The starting design is a 120-residue nanobody that sits across a strand and a neighboring helix of its target, NADH dehydrogenase [ubiquinone] 1 alpha subcomplex subunit 2. Every structure and every verdict on binding here is computed, with no experimental measurement behind it.

The target sequence is: MAAAAVVRGIGSNLSKNLREIRLHLCQISAASQGTRDFIEQHYVTLKKANPQFPILIRECSGVQPVLWARYGFGKEHSVSLDNMSAEQVAKALETVVNAKP

The starting nanobody is: QVQLVESGGGMVQPGGSLRLSCAASGFTFSKSQMSWVRRAPGKGPEWVSSIHNPIGLTLYADSVKGRFTISRDNAKNTLYLQMNSLKPEDTALYYCAKHNTSEDPSGLDWGQGTQVTVSS

Predicted complex (target, then binder):
Amino acid sequence: MAAAAVVRGIGSNLSKNLREIRLHLCQISAASQGTRDFIEQHYVTLKKANPQFPILIRECSGVQPVLWARYGFGKEHSVSLDNMSAEQVAKALETVVNAKP
Amino acid sequence: QVQLVESGGGMVQPGGSLRLSCAASGFTFSKSQMSWVRRAPGKGPEWVSSIHNPIGLTLYADSVKGRFTISRDNAKNTLYLQMNSLKPEDTALYYCAKHNTSEDPSGLDWGQGTQVTVSS
């Protein structure tokens, strides 16, 4: 519920400051559960609202969940999503969307 | 070597306050994402709060939002958790954690923890 409100607030604004996001996660680990939940519950909403924006999802065994945010001019930030819930993942995404590099 | 040393725990009555500190060394503190994690008796680790200053991120678990405040002092390489309006369910061993990202899949570096006990 709270994650859905955050995703609605982002709306079509993924490209406001960002060129790309990447979500790295493990397909089975507890540490990535919130990231998997966020993708399952909200990816389609984000993609429909932002059809031209690259959202890359990489699932690998044994990796820690990380949100990568790529901005213009070669600037990137990473945010660990380790053991975060889907709501907290949504908040991390909102933060990187609104950050100015 | 990453070193994290928590302090400031103790016994307190419900409604009371404590301020936890975490002295950090062995890494670039000002650029690191830091968290507080707690482990209550008989339970697994529960994330409490995170701070990532370069992007302006502060996050709180719903159970502590409005009562706990995470902060950091980059000049002193110290992470803080101000805990107000403490409840018996906040009783736990509180750990300072440094997040590892990018090419290092090792996850978190942890301290030894500081015990917080809330009881009448």

Numbering runs sequentially along each chain, without an antibody numbering scheme. Along the target strand, the binder's Q33 (CDR1) and H99 (CDR3) both rest against S80 and hydrogen bond to it, Q33 to its backbone. Binder H52 (CDR2) bonds to the backbone of target S78 and leans on V79, and binder T101 (CDR3) also bonds to S78.

Toward the helix the contacts are more hydrophobic. In CDR2, I55 lies against target H77 and T95, L57 against T95, and L59 against M84 and K91. The binder's framework adds W47 against target Q88, and it places D62 and K65 near like charges on the target, E87 and K91 respectively. This design is the first parent, meaning the best design so far, from which each variant is made and against which it is judged.

The first variant, L57F/S102N, gives a predicted loss. In the parent, L57 rests on target T95 and S102, in CDR3, only grazes target W68. With both replaced, the nanobody cannot be placed reliably, so there are no new contacts to read. A rigid phenyl ring may fit the helix less well than leucine, but either replacement could be responsible.

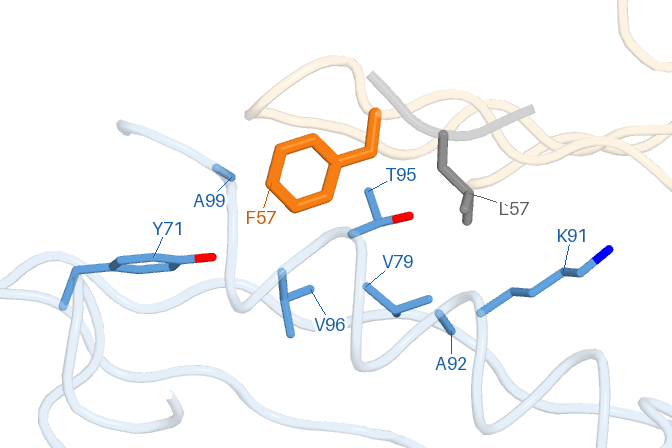
L57F is shown with the old side chain in gray, the new one in orange and target residues, including K91, A92 and T95, in blue. In every panel, a dashed line is a polar contact in that particular model; the discussion ignores those that don't recur across predictions.

Q33N/S50M also comes out as a predicted loss. Q33 reaches the backbone of target S80 in the parent, while S50 in CDR2 just brushes target M84, and the variant has no dependable binding pose. Asparagine keeps the amide but is one carbon shorter, so it may fall short of the strand. Methionine, meanwhile, needs much more room than serine.

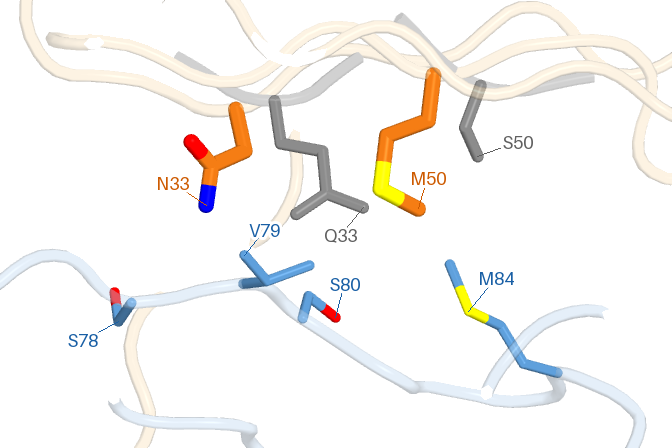
Q33N and S50M appear beside target S78, V79, S80 and M84.

With L57Y/L59S, predicted binding drops. The two CDR2 leucines cover target T95, M84 and K91, and without them the placement of the binder becomes uncertain. One site grows into a polar aromatic while the other shrinks to a small hydroxyl side chain, which plausibly spoils the nonpolar surface offered to the helix.

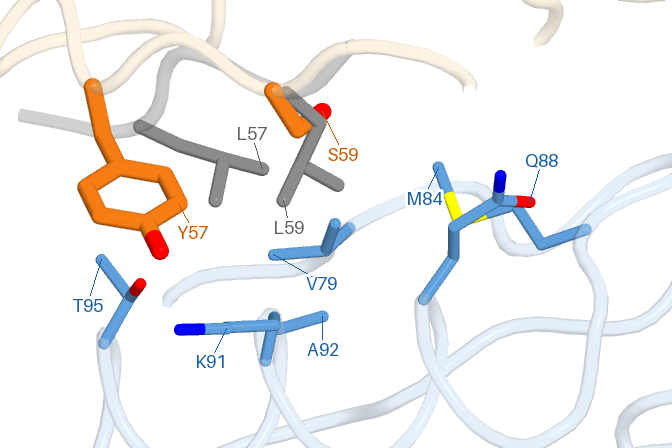
L57Y/L59S is laid onto the parent's pose, near target M84, Q88, K91 and T95.

The prediction for L57D/S102G is a loss. No trustworthy pose replaces the one in which L57 meets target T95 and S102 skims target W68. Aspartate is branched like leucine but charged, and stripping its water at a packing site is likely to be costly. Glycine could also loosen CDR3.

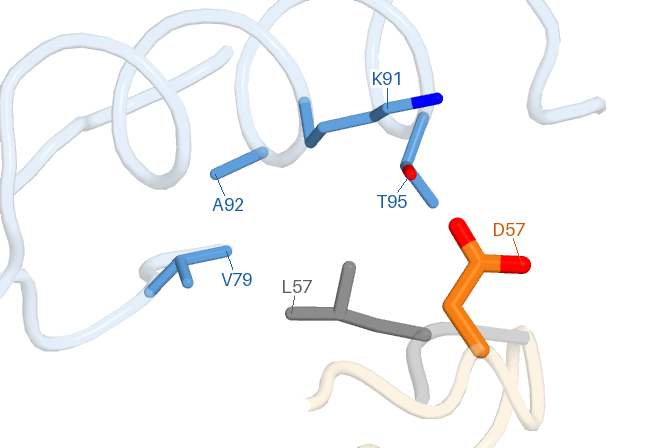
L57D is overlaid on the parent's pose with target V79, K91, A92 and T95.

S102T on its own leaves predicted binding about level. The faint touch on target W68 goes, threonine finds no lasting partner, and binder L59 picks up target Q88. The serine's contact therefore seems to be worth little. The parent stays as it is.

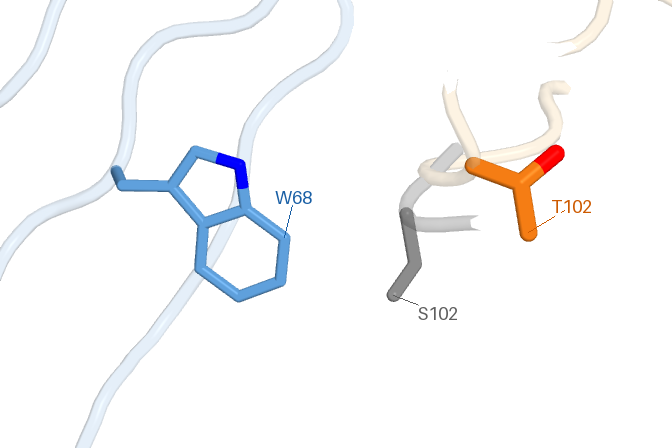
S102T is shown next to target W68.

I55W, in CDR2, produces a predicted loss. Isoleucine fits against target H77 and T95, where strand and helix lie side by side, whereas the tryptophan variant has no clear docking position. As a single replacement, this points directly to position 55. Being hydrophobic is evidently not enough there, and the broad indole is probably too large or poorly shaped.

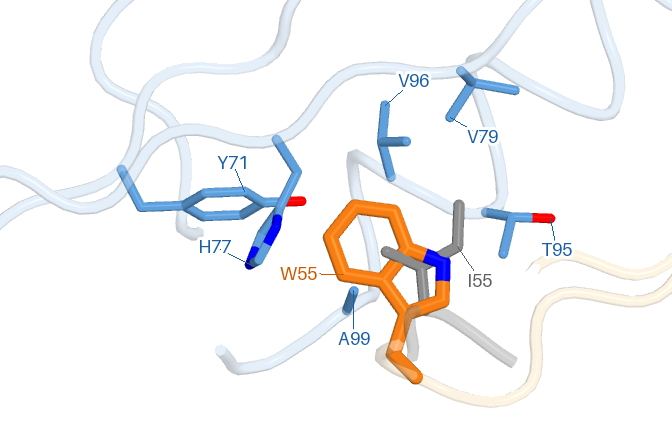
I55W sits among target Y71, H77, V79, T95, V96 and A99.

G107H makes no real difference to the prediction. This CDR3 glycine lightly touches target Q64, and histidine forms no consistent contact with the target. The position appears to have room for a ring without making use of it, and the replacement is not kept.

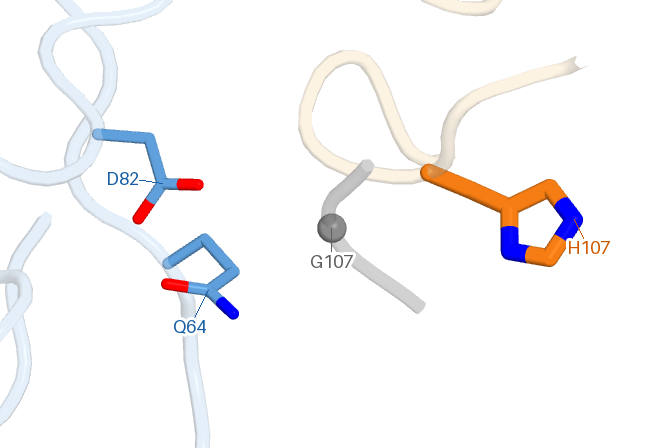
G107H is drawn with target Q64 and D82.

For I55T/S102Q, the result is a predicted loss. The parent's contacts, I55 with target H77 and T95 and S102 marginally with target W68, give way to an unresolved pose. Threonine keeps isoleucine's beta branch but is smaller and more polar, so it may cover that patch poorly. A contribution from the longer glutamine cannot be excluded.

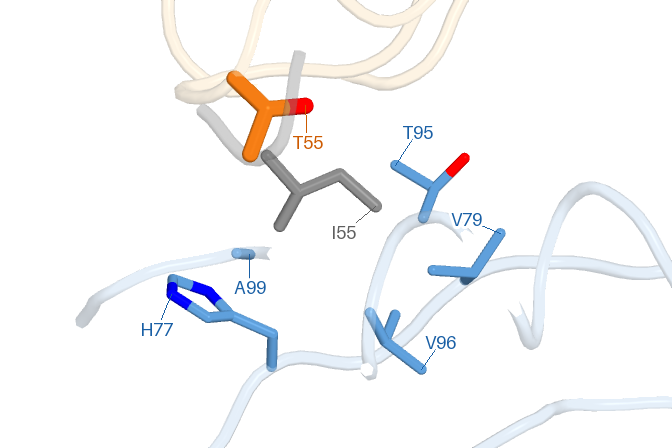
I55T is placed on the parent's pose beside target H77, V79, T95, V96 and A99.

S102A/G107N registers a predicted loss. The original CDR3 residues only skim target W68 and Q64, yet the variant cannot be docked with confidence. Those slight contacts do not explain the result, particularly as each position has already tolerated a different replacement.

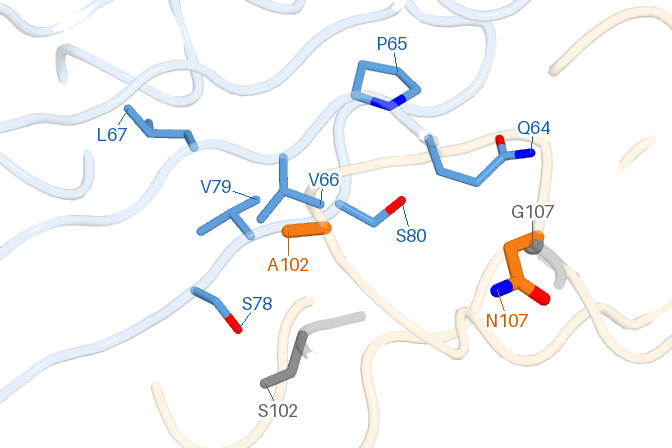
S102A/G107N is superimposed on the parent's pose, with target residues including Q64, V66, S78 and S80.

T101I/D104Y brings a large predicted gain. In CDR3, T101 gives up its hydrogen bond to target S78, and isoleucine instead lies across target V66, S78, V79 and S80. D104 has no stable contact in the parent, and the tyrosine only just reaches target G62. Elsewhere, the backbone of binder T58 now bonds to target K91 and binder L59 meets target Q88, while W47 leaves Q88 and H99 loses its hold on target S80.

A reasonable reading is that covering the face of these strands with a nonpolar side chain is worth more than a hydrogen bond that water could also supply. The replacements arrive together, though, so the credit belongs to the pair. Both are carried forward in the new parent.

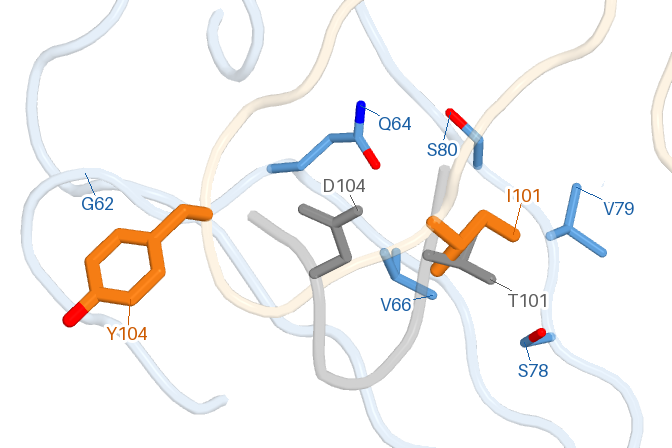
T101I and D104Y are shown with target G62, Q64, V66, S78, V79 and S80.

Against this parent, P54G/T58I is a predicted loss. In CDR2, P54 rests on target H77 and the T58 backbone bonds to target K91, and neither new residue keeps a regular contact. Binder W47 and H99 return to target Q88 and S80 without making up the difference. Isoleucine has the same backbone groups as threonine, so the missing bond suggests that the loop has shifted, perhaps helped by trading rigid proline for flexible glycine.

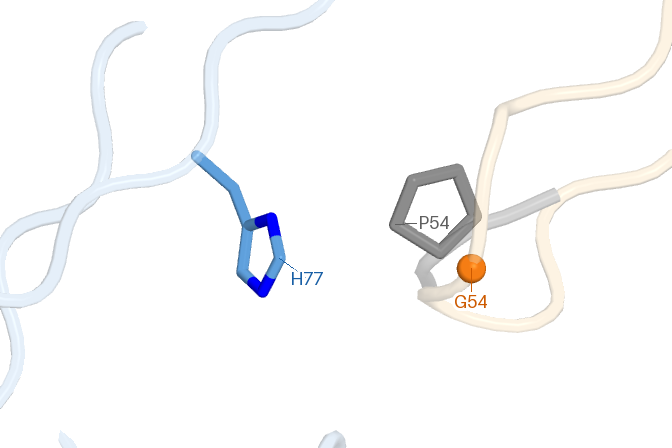
P54G is seen beside target H77.

A large predicted loss follows from L57R/T58A. In the parent, L57 now spans target K91, A92 and T95, next to the backbone bond from T58 to K91, and the variant yields no credible pose. Arginine would put a positive charge on a packing surface close to a target lysine. Every variant that replaces L57 has fared worse, which suggests that leucine suits the site, although each carries a second replacement.

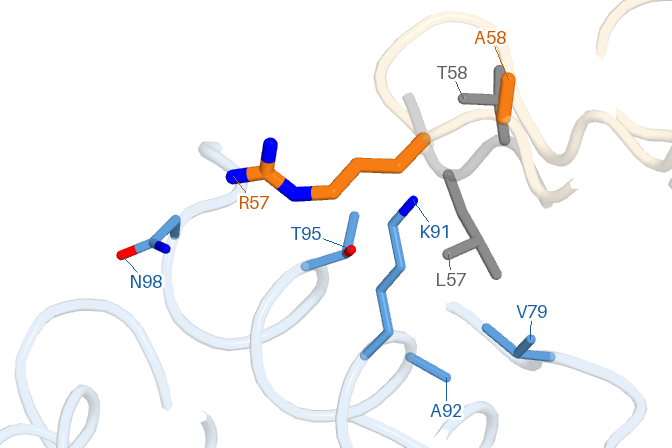
L57R/T58A is laid over the parent's pose near target V79, K91, A92, T95 and N98.

P54A alone lowers predicted binding. Alanine still touches target H77 as proline does, and target Q88 even gains packing from binder W47 and a hydrogen bond from the backbone of binder Y60. The contacts thus do not account for the loss. Proline's restraint on the CDR2 backbone may be what matters, an idea that also fits the glycine variant.

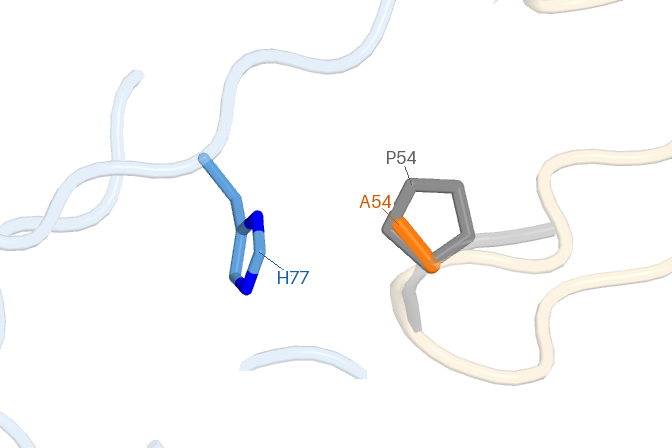
P54A is drawn against target H77.

I101R results in a large predicted loss. Isoleucine's spread over target V66, S78, V79 and S80 is exchanged for arginine lying against target W68. The backbone bond from binder T58 to target K91 also disappears, although W47 regains target Q88. This single replacement shows that position 101 matters in the parent, and it suggests that a compact hydrophobe suits the strand surface much better than a long, charged side chain.

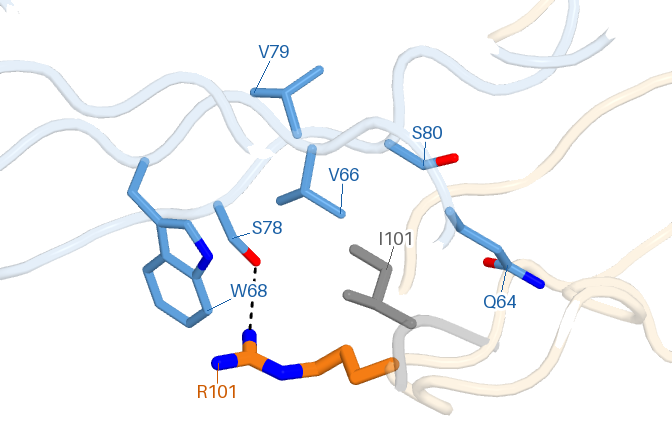
I101R appears with target Q64, V66, W68, S78, V79 and S80.

With I55H, the predicted loss is again large. The parent's isoleucine nestles among target H77, T95, V96 and A99, and histidine leaves the binder without a well-defined pose. A flat, polar ring is probably a poor match for a site partly lined with methyl groups. Together with the tryptophan and threonine variants, this points to a preference for a medium-sized aliphatic side chain.

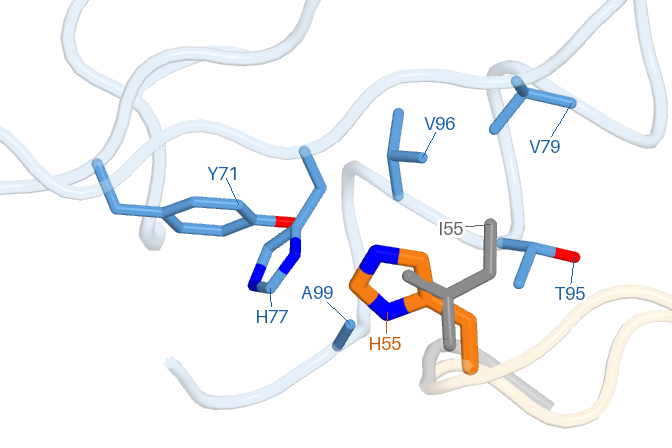
I55H is shown among target Y71, H77, V79, T95, V96 and A99.

H52R/T58I sends predicted binding sharply down. In the parent, H52 bonds to the backbone of target S78 and rests on V79, and T58 bonds through its own backbone to target K91. The variant's placement is too uncertain to describe. Arginine can donate hydrogen bonds but may be too long to do so from this position. T58I has appeared in another losing pair, so the blame cannot be assigned to one residue.

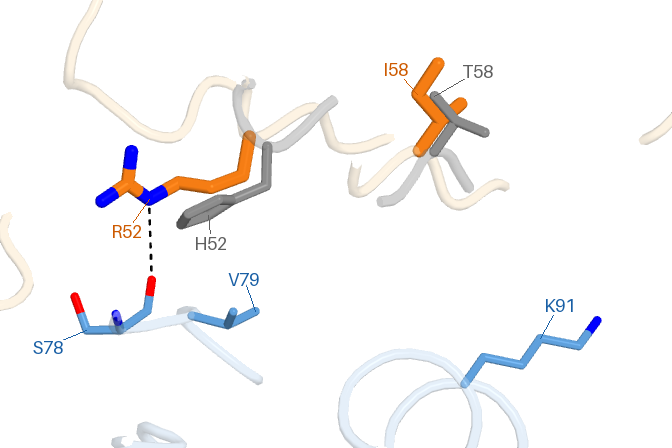
H52R and T58I are drawn with target S78, V79 and K91.

P105Y earns a predicted gain. Neither proline nor tyrosine makes lasting contact with the target from this CDR3 position, and the changes appear elsewhere. Binder W47 settles on target Q88, the backbone of binder Y60 bonds to the same glutamine, and binder H99 rests on target S80 again. The effect looks indirect, perhaps because removing proline lets CDR3 adopt a shape that seats the whole domain better. The Q88 contacts are unlikely to be the full explanation, since P54A gains them too. P105Y joins T101I/D104Y in the parent.

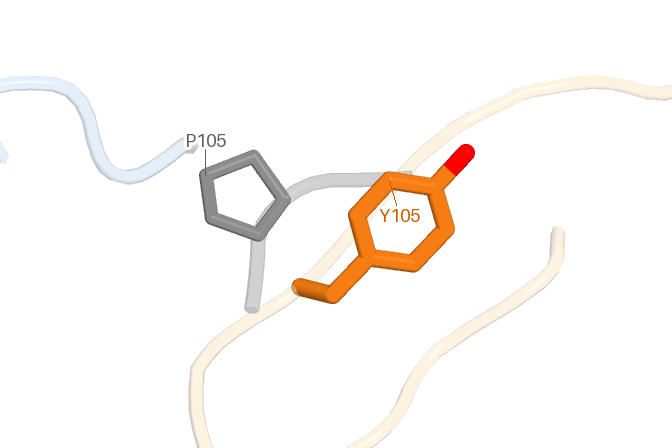
P105Y is shown with the previous binder laid onto the new pose, and no target residue lies close enough to be drawn.

H52F comes back as a predicted loss. Phenylalanine keeps the contact with target V79 and adds H77, but it has no ring nitrogen to preserve histidine's hydrogen bond to the S78 backbone. Binder L57 also slips off target K91. Extra packing apparently does not repay the loss of a polar partner for the target's backbone.

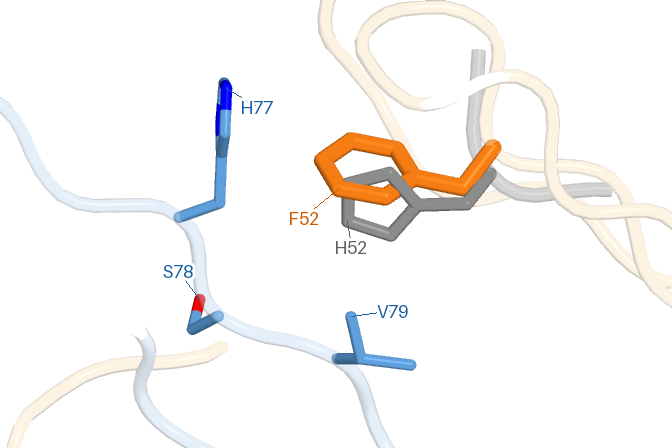
H52F lies beside target H77, S78 and V79.

S102T/E103D leaves the prediction essentially unchanged. Position 102 grazes target W68 with either side chain. Its CDR3 neighbor E103 forms salt bridges with target R22 and R58, and it both packs against target H24 and makes a backbone hydrogen bond with it. The shorter aspartate only brushes target R22, H24 and W68, while binder H52 adds a contact with target H77. The contacts alone would suggest a loss, so these salt bridges may contribute little net energy, as is common for ion pairs exposed to water. Neither replacement is kept.

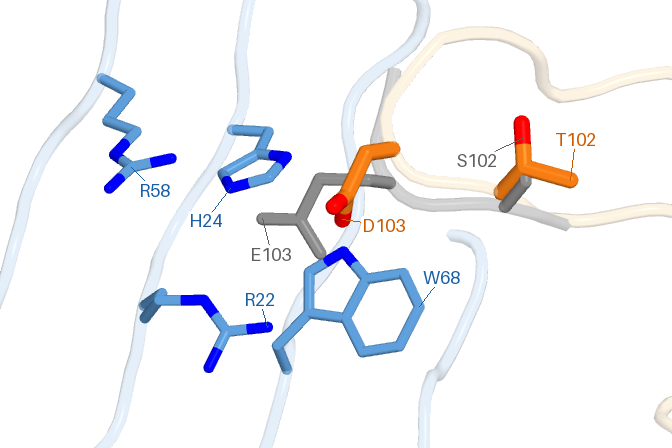
E103D and S102T are shown with target R22, H24, R58 and W68.

The best design overall is T101I/D104Y/P105Y, a large predicted gain over the start, with an interface modelled at moderate confidence.

Its sequence is: QVQLVESGGGMVQPGGSLRLSCAASGFTFSKSQMSWVRRAPGKGPEWVSSIHNPIGLTLYADSVKGRFTISRDNAKNTLYLQMNSLKPEDTALYYCAKHNISEYYSGLDWGQGTQVTVSS

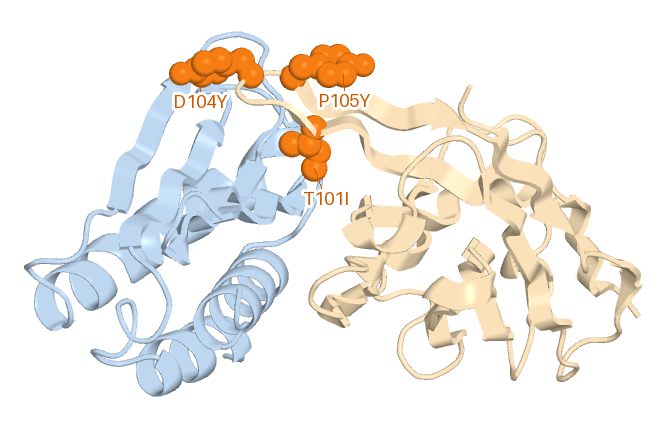
The whole final complex is shown with the target in pale blue, the binder in pale orange and the side chains that differ from the start as orange spheres.

For this target, the predictions favor a binder that combines compact aliphatic packing with hydrogen bonds to the strand backbone. On the helix side, keep binder I55 against target H77, T95 and A99, L57 against K91, A92 and T95, and L59 against M84, Q88 and K91. The evidence is most direct for I55, since the leucines are only replaced in paired variants. Binder W47 and the backbones of T58 and Y60 complete this side at target Q88 and K91, and proline is preferred at binder position 54.

On the strands, the favored arrangement has a ring that can hydrogen bond, histidine, at binder position 52 for the backbone of target S78, and probably glutamine's full reach at 33 for the backbone of target S80. Binder position 101 does best with a branched hydrophobe, which in the final design covers target V66, W68, S78 and S80. The tyrosines at 104 and 105 belong with it, although 104 is never tested alone and 105 seems to act indirectly. Binder E103 pairs with target R22 and R58, but aspartate is tolerated there alongside S102T.

The predictions argue against aromatic or polar side chains at binder position 55, arginine at 101 and the loss of the hydrogen bond at 52. Less certainly, they also disfavor rings or charges at 57. At the peripheral positions 102 and 107, none of the replacements tried offers a predicted gain.